Scientist: The surface this binder covers is a patch of loops and neighbouring helices on an OmpA family protein from Desulfosarcina cetonica, possibly just one domain of it. The target sequence is APAPPPTTILDQSKDVWSFENIHFAFDSAVLTPDSFAILDQIVDALNTYPNLNVLVEGHTDSIGTNAYNLKLSKRRAQAVVDYLVSKGISPSRLSSEGFGEERPIASNKTAEGRAHNRRVQFDRVE

The 64-residue starting minibinder is MTQKEKDAIERLKSVREKFNSMSIEEVEQAYFSWIKDFPPEQKEKLYKLYLKVMKEKIEKEALQ

Colleague: Its first helix lies along the target's Thr65 and Tyr68, its second meets Ile63 and Arg114, and the following loop rests on Phe26. All structures and binding effects here are computed, not measured. Each variant is compared with the baseline, the best design so far.

Scientist: The binder's Lys36, in helix 2, only grazes the target's Ala111. Which way does K36E shift predicted affinity?

Colleague: Upward, so it enters the baseline. Glu36 packs against Ala111, and its negative charge may suit a region bearing the target's Lys109 and Arg114.

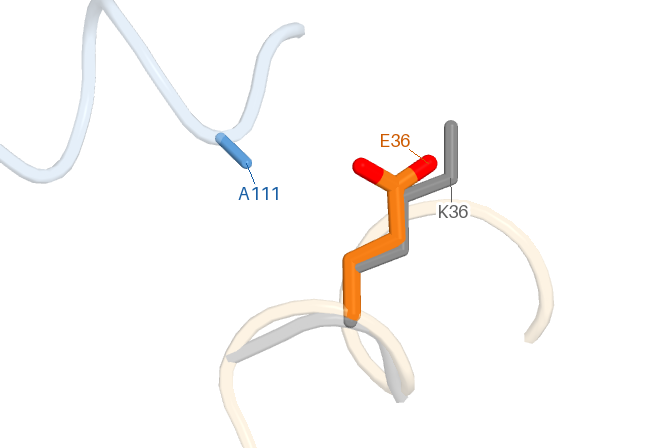
K36E beside Ala111, with the old side chain gray, the new one orange and target residues blue. Throughout, dashed lines are the polar contacts of just the one model drawn; the text follows the consensus of the predictions, so the two can differ.

Scientist: Our Glu10, in helix 1, rests on the target's Tyr68 and forms a salt bridge with Lys71. Does E10K improve predicted recognition?

Colleague: No, it worsens sharply. Lys10 hardly reaches Tyr68, and our Phe38 loses contact with the target's Ile63. Putting a positive charge near Lys71 probably turns attraction into repulsion.

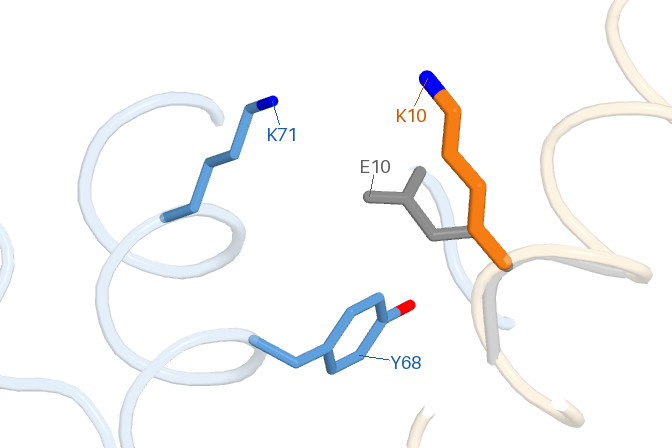
E10K with the target's Tyr68 and Lys71.

Scientist: Our Trp34, in helix 2, lies against the target's Ile63. Would W34F be expected to lose grip?

Colleague: Yes, severely. No reliable binding arrangement emerges, so there are no new contacts to interpret. Phenylalanine may be a poor stand-in for the larger indole ring.

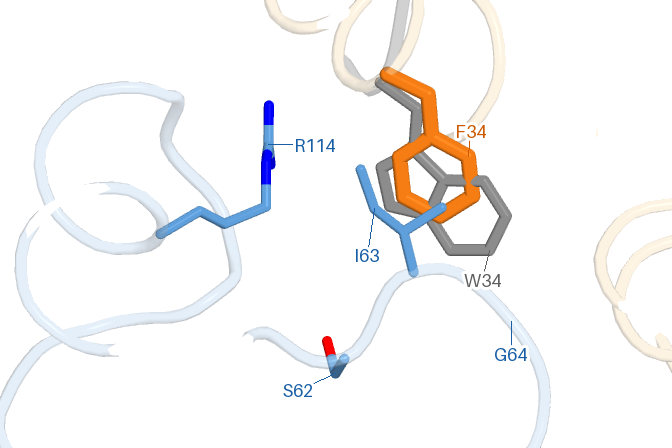
W34F with the target's Ser62, Ile63, Gly64 and Arg114.

Scientist: Our Arg11, in helix 1, touches the target's Phe26, Asp27, Ile63 and Tyr68, pairing its charge with Asp27. Does R11F retain less predicted affinity?

Colleague: No, it holds far more and joins the baseline. Phe11 keeps those neighbours without the salt bridge, and our Lys18 gains contact with the target's Thr65. This largely hydrophobic site probably prefers a nonpolar ring to a partly buried charge.

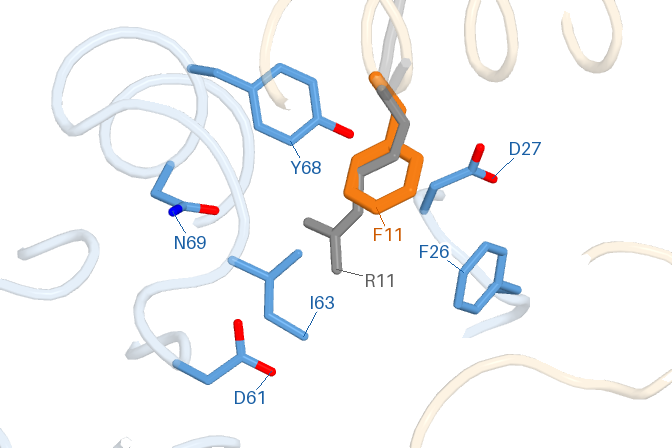
R11F among the target's Phe26, Asp27, Ile63 and Tyr68.

Scientist: In helix 2, our Ser33 hydrogen-bonds to the target's Arg114 and the Lys109 backbone. Our Asp37 packs against Ile63, Ala111 and Arg114, and forms salt bridges with Arg114 and Arg118, though it sits near Asp61. Is S33K+D37N predicted to bind worse?

Colleague: Yes, much worse, with no dependable placement on the target. Losing a small hydroxyl and an acid while adding positive charge near arginines could explain it, but neither swap can be blamed alone.

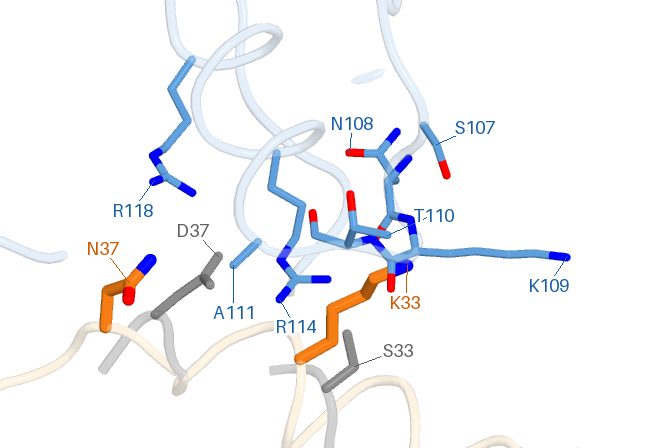
S33K+D37N laid onto the earlier design's pose, near the target's Lys109, Arg114 and Arg118.

Scientist: Our Lys18, in helix 1, hydrogen-bonds to the target's Ser62 and Gly64 backbones, touches Gly64 and Thr65, and pairs with Glu101. Is K18E modelled to bind more tightly or more loosely?

Colleague: More loosely. Glu18 keeps the Gly64 bond but loses the Ser62 bond and faces Glu101, which likely repels it. Our Phe38 also leaves Ile63.

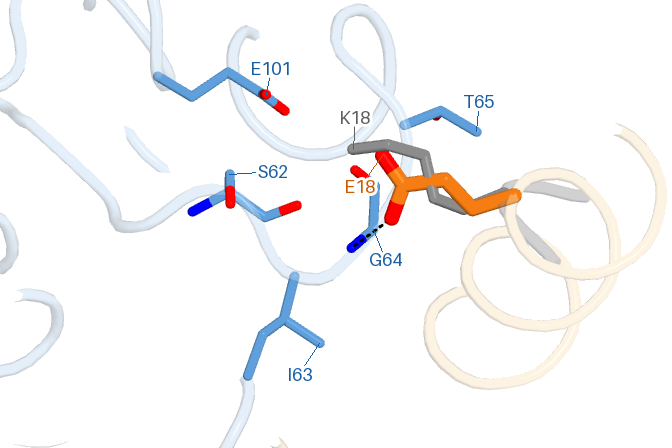
K18E with the target's Ser62, Gly64, Thr65 and Glu101.

Scientist: In helix 1, our Ala8 just brushes the target's Asp27, and our Phe19 has no lasting target contact. Where does A8D+F19M move predicted affinity?

Colleague: Up, and both swaps are carried forward. The contacts don't explain it: Asp8 sits near the like-charged Asp27, and Met19 makes no consistent contact. Either swap could be responsible.

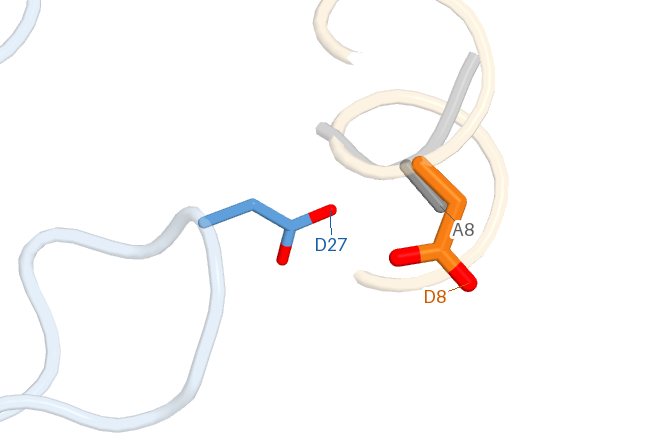
The A8D swap beside the target's Asp27.

Scientist: Back to our Trp34, against the target's Ile63. Does W34G improve modelled recognition?

Colleague: No, it falls steeply. Gly34 scarcely touches Ile63 or Arg114. Removing the side chain probably leaves a gap, and glycine can also destabilize a helix.

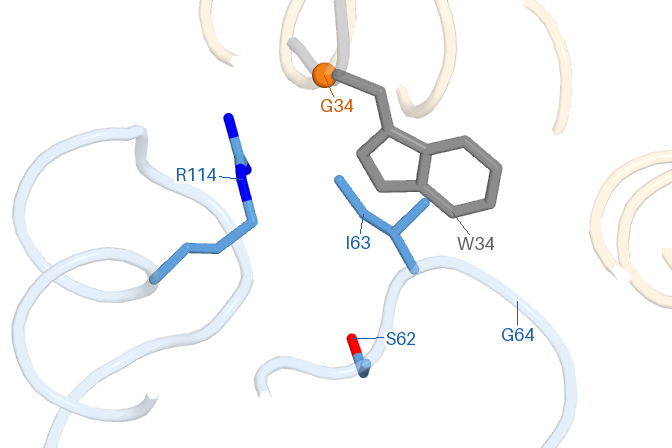
W34G with the target's Ile63 and Arg114.

Scientist: Our Trp34 covers the target's Ile63, while our Pro39, in the loop after helix 2, rests on Phe26. Would W34N+P39D loosen the predicted grip?

Colleague: Yes, it would. Asn34 still touches Ile63 and hydrogen-bonds to Arg114, but Asp39 lets go of Phe26 and our Asp37 leaves Ile63. Our Asp7 nears the target's Asp27, to which our Asp8 gains a backbone hydrogen bond. The new bonds apparently can't repay the lost packing, though the two swaps' effects can't be separated.

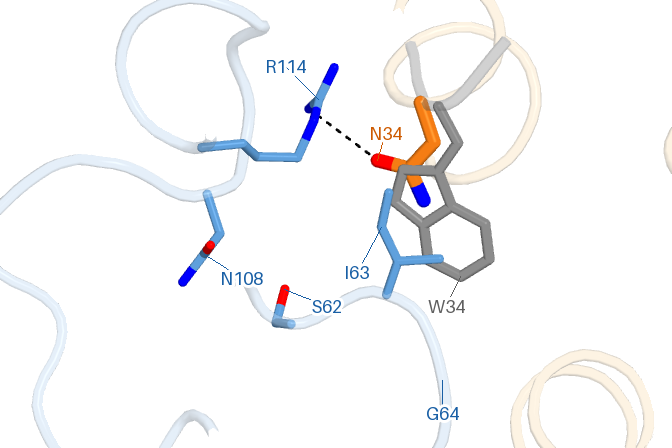
The W34N swap with the target's Ile63, Asn108 and Arg114.

Scientist: Our Phe11 sits among the target's Phe26, Asp27, Ile63 and Tyr68. Does F11K keep less computed affinity?

Colleague: Yes, less. Lys11 misses Ile63 while keeping the others, and our Asp7 moves near Asp27. As with arginine, a charge seems unwelcome among these hydrophobic groups.

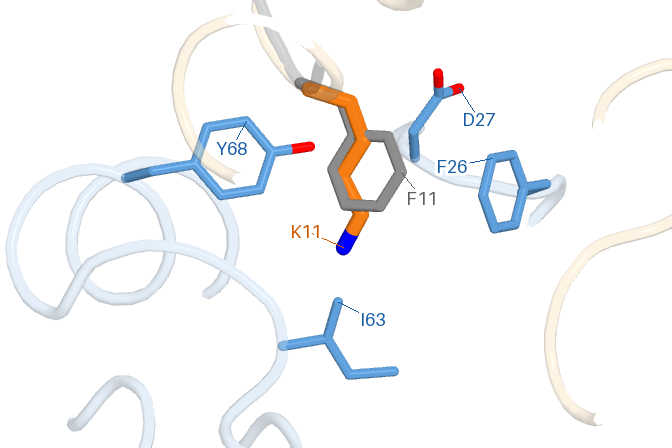
F11K among the target's Phe26, Asp27, Ile63 and Tyr68.

Scientist: Our Ser14, in helix 1, hydrogen-bonds to the side chain and backbone of the target's Thr65 and touches Tyr68. Is S14K a worse binder in the predictions?

Colleague: Yes, by a wide margin. Lys14 touches both residues but makes neither bond. Our Glu10 loses its bridge to Lys71, while our Lys4 gains a bond to the target's Phe26 backbone, suggesting that the longer side chain displaces the helix.

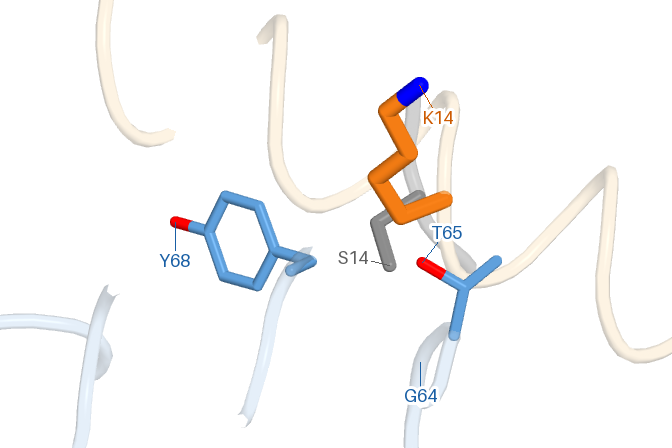
S14K with the target's Gly64, Thr65 and Tyr68.

Scientist: Our Pro39 leans on the target's Phe26. Should we expect tighter or looser binding from P39Y?

Colleague: Looser. Tyr39 still meets Phe26, but our Phe38 loses Ile63. Proline's rigidity may help shape this loop, which would also fit the result with Asp39.

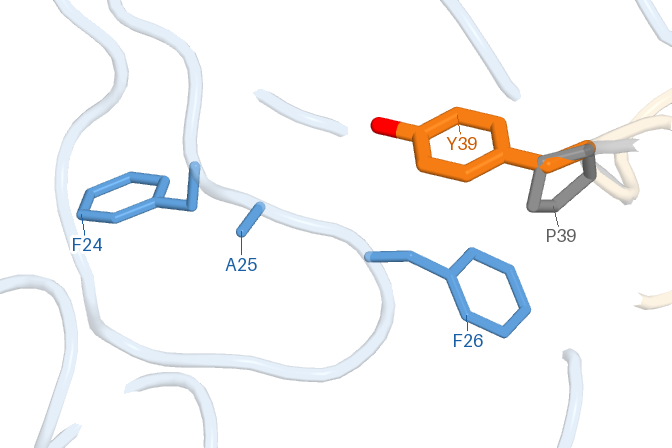
P39Y with the target's Phe24, Ala25 and Phe26.

Scientist: Take our Phe11 again, touching the target's Phe26, Asp27, Ile63 and Tyr68. In which direction does F11M push predicted affinity?

Colleague: Neither; it stays about level, and the baseline keeps Phe11. Met11 holds all but Ile63, which our Phe38 also loses. Our Asp7 approaches Asp27, and our Asp8 makes a backbone hydrogen bond to it. Since lysine touches the same residues and fares worse, being uncharged and hydrophobic seems to matter more than having a ring.

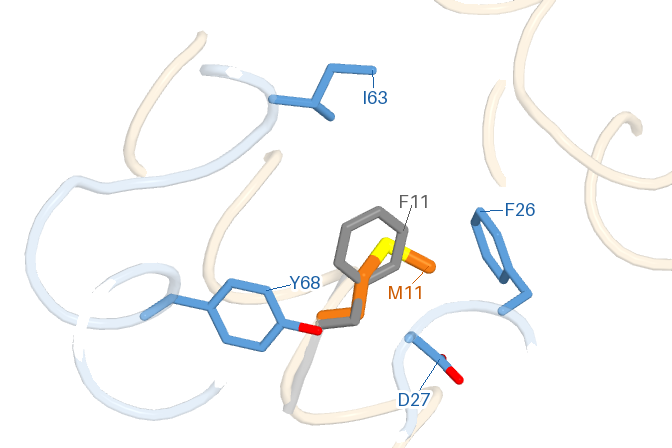
F11M among the target's Phe26, Asp27, Ile63 and Tyr68.

Scientist: Our Ser14 bonds to the target's Thr65 and contacts Tyr68, while our Glu17, a turn along, only skims Thr65. Does S14L+E17L give better predicted recognition?

Colleague: No, far poorer. Leu14 touches Thr65 and Tyr68 without hydrogen bonds, and Leu17 has no stable contact. Our Glu10 loses Lys71 and our Asp37 loses Ile63, though our Lys4 bonds to the Phe26 backbone and our Trp34 reaches Arg114. The resemblance to S14K suggests that position 14 needs a small hydrogen-bonding group, but E17L may contribute.

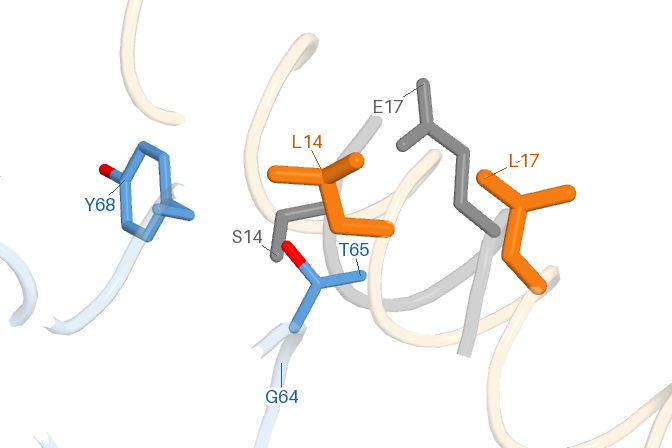
S14L+E17L with the target's Gly64, Thr65 and Tyr68.

Scientist: With our Trp34 packed against the target's Ile63, would W34Y weaken the modelled grip?

Colleague: Yes, it loosens. Tyr34 still meets Ile63, but our Phe38 no longer does. Tryptophan's shape seems to fit best, although the contacts don't explain why tyrosine costs less than phenylalanine.

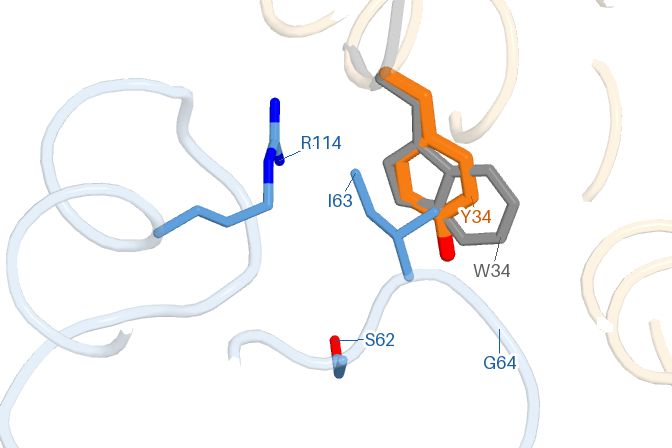
W34Y with the target's Ser62, Ile63, Gly64 and Arg114.

Scientist: Our Glu10 touches the target's Tyr68 and pairs with Lys71, and our Glu36 sits against Ala111. Is E10Y+E36K expected to retain less affinity?

Colleague: No, about the same, so the baseline stands. Tyr10 packs on Tyr68 and Lys71, while Lys36 again only grazes Ala111. Tyrosine's packing may replace the salt bridge and even offset the reversal at 36, but it isn't tested alone.

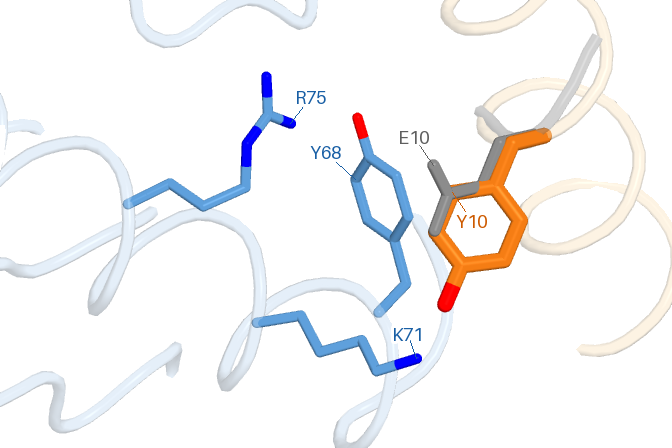
The E10Y swap with the target's Tyr68, Lys71 and Arg75.

Scientist: Our Lys18 bonds to the target's Ser62 and Gly64 backbones, packs on Gly64 and pairs with Glu101. Is K18Q predicted to be worse?

Colleague: No, it is roughly equivalent, and Lys18 stays. Gln18 keeps both backbone bonds and the Gly64 packing without the salt bridge, while our Phe38 loses Ile63. Set beside K18E, this suggests that donating hydrogen bonds and avoiding negative charge matter more than being positive.

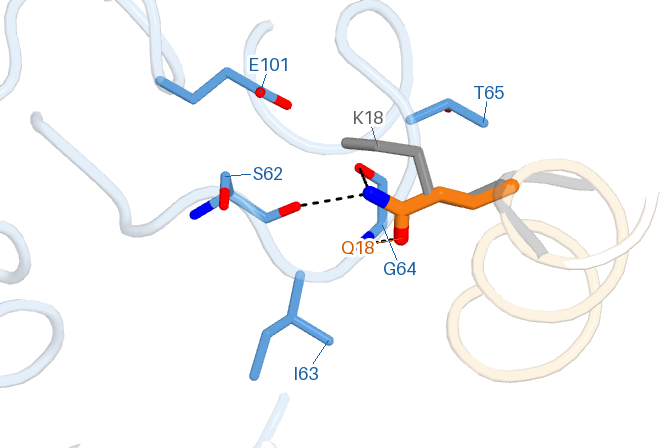
K18Q with the target's Ser62, Gly64, Thr65 and Glu101.

Scientist: Which design comes out best overall?

Colleague: The one carrying A8D+R11F+F19M+K36E, predicted to bind far better than the start, with a confidently modelled interface. Its sequence is MTQKEKDDIEFLKSVREKMNSMSIEEVEQAYFSWIEDFPPEQKEKLYKLYLKVMKEKIEKEALQ

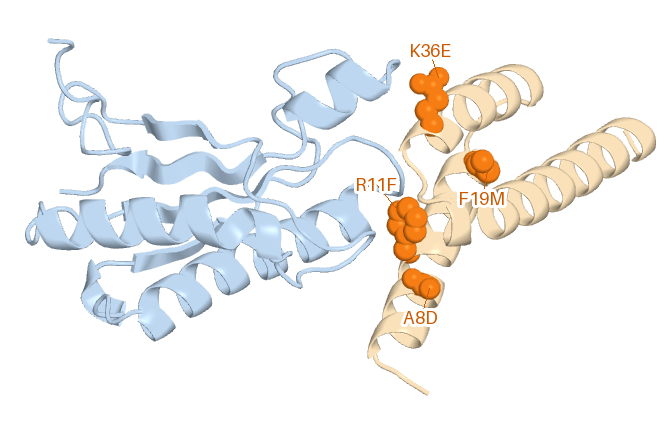
The final complex, with the target pale blue, the binder pale orange and side chains that differ from the start as orange spheres.

Scientist: What does this target want from a binder?

Colleague: The predictions favor hydrophobic cover over its Phe26, Ile63 and Tyr68: phenylalanine or methionine at binder position 11, tryptophan at 34, and proline at 39 beside Phe38. Around that, they favor a small serine at 14 for the target's Thr65, and a donor such as lysine or glutamine at 18 for the Ser62 and Gly64 backbones. Position 10 suits glutamate, or possibly tyrosine, facing Lys71. Near the target's Arg114 and Arg118, they favor keeping our Ser33 and Asp37, tested only as a pair, with Glu36 against Ala111. Asp8 and Met19 help together for unclear reasons.

They disfavor lysine at 10, positive charge at 11, bulk at 14, an acid at 18, and smaller replacements for Trp34.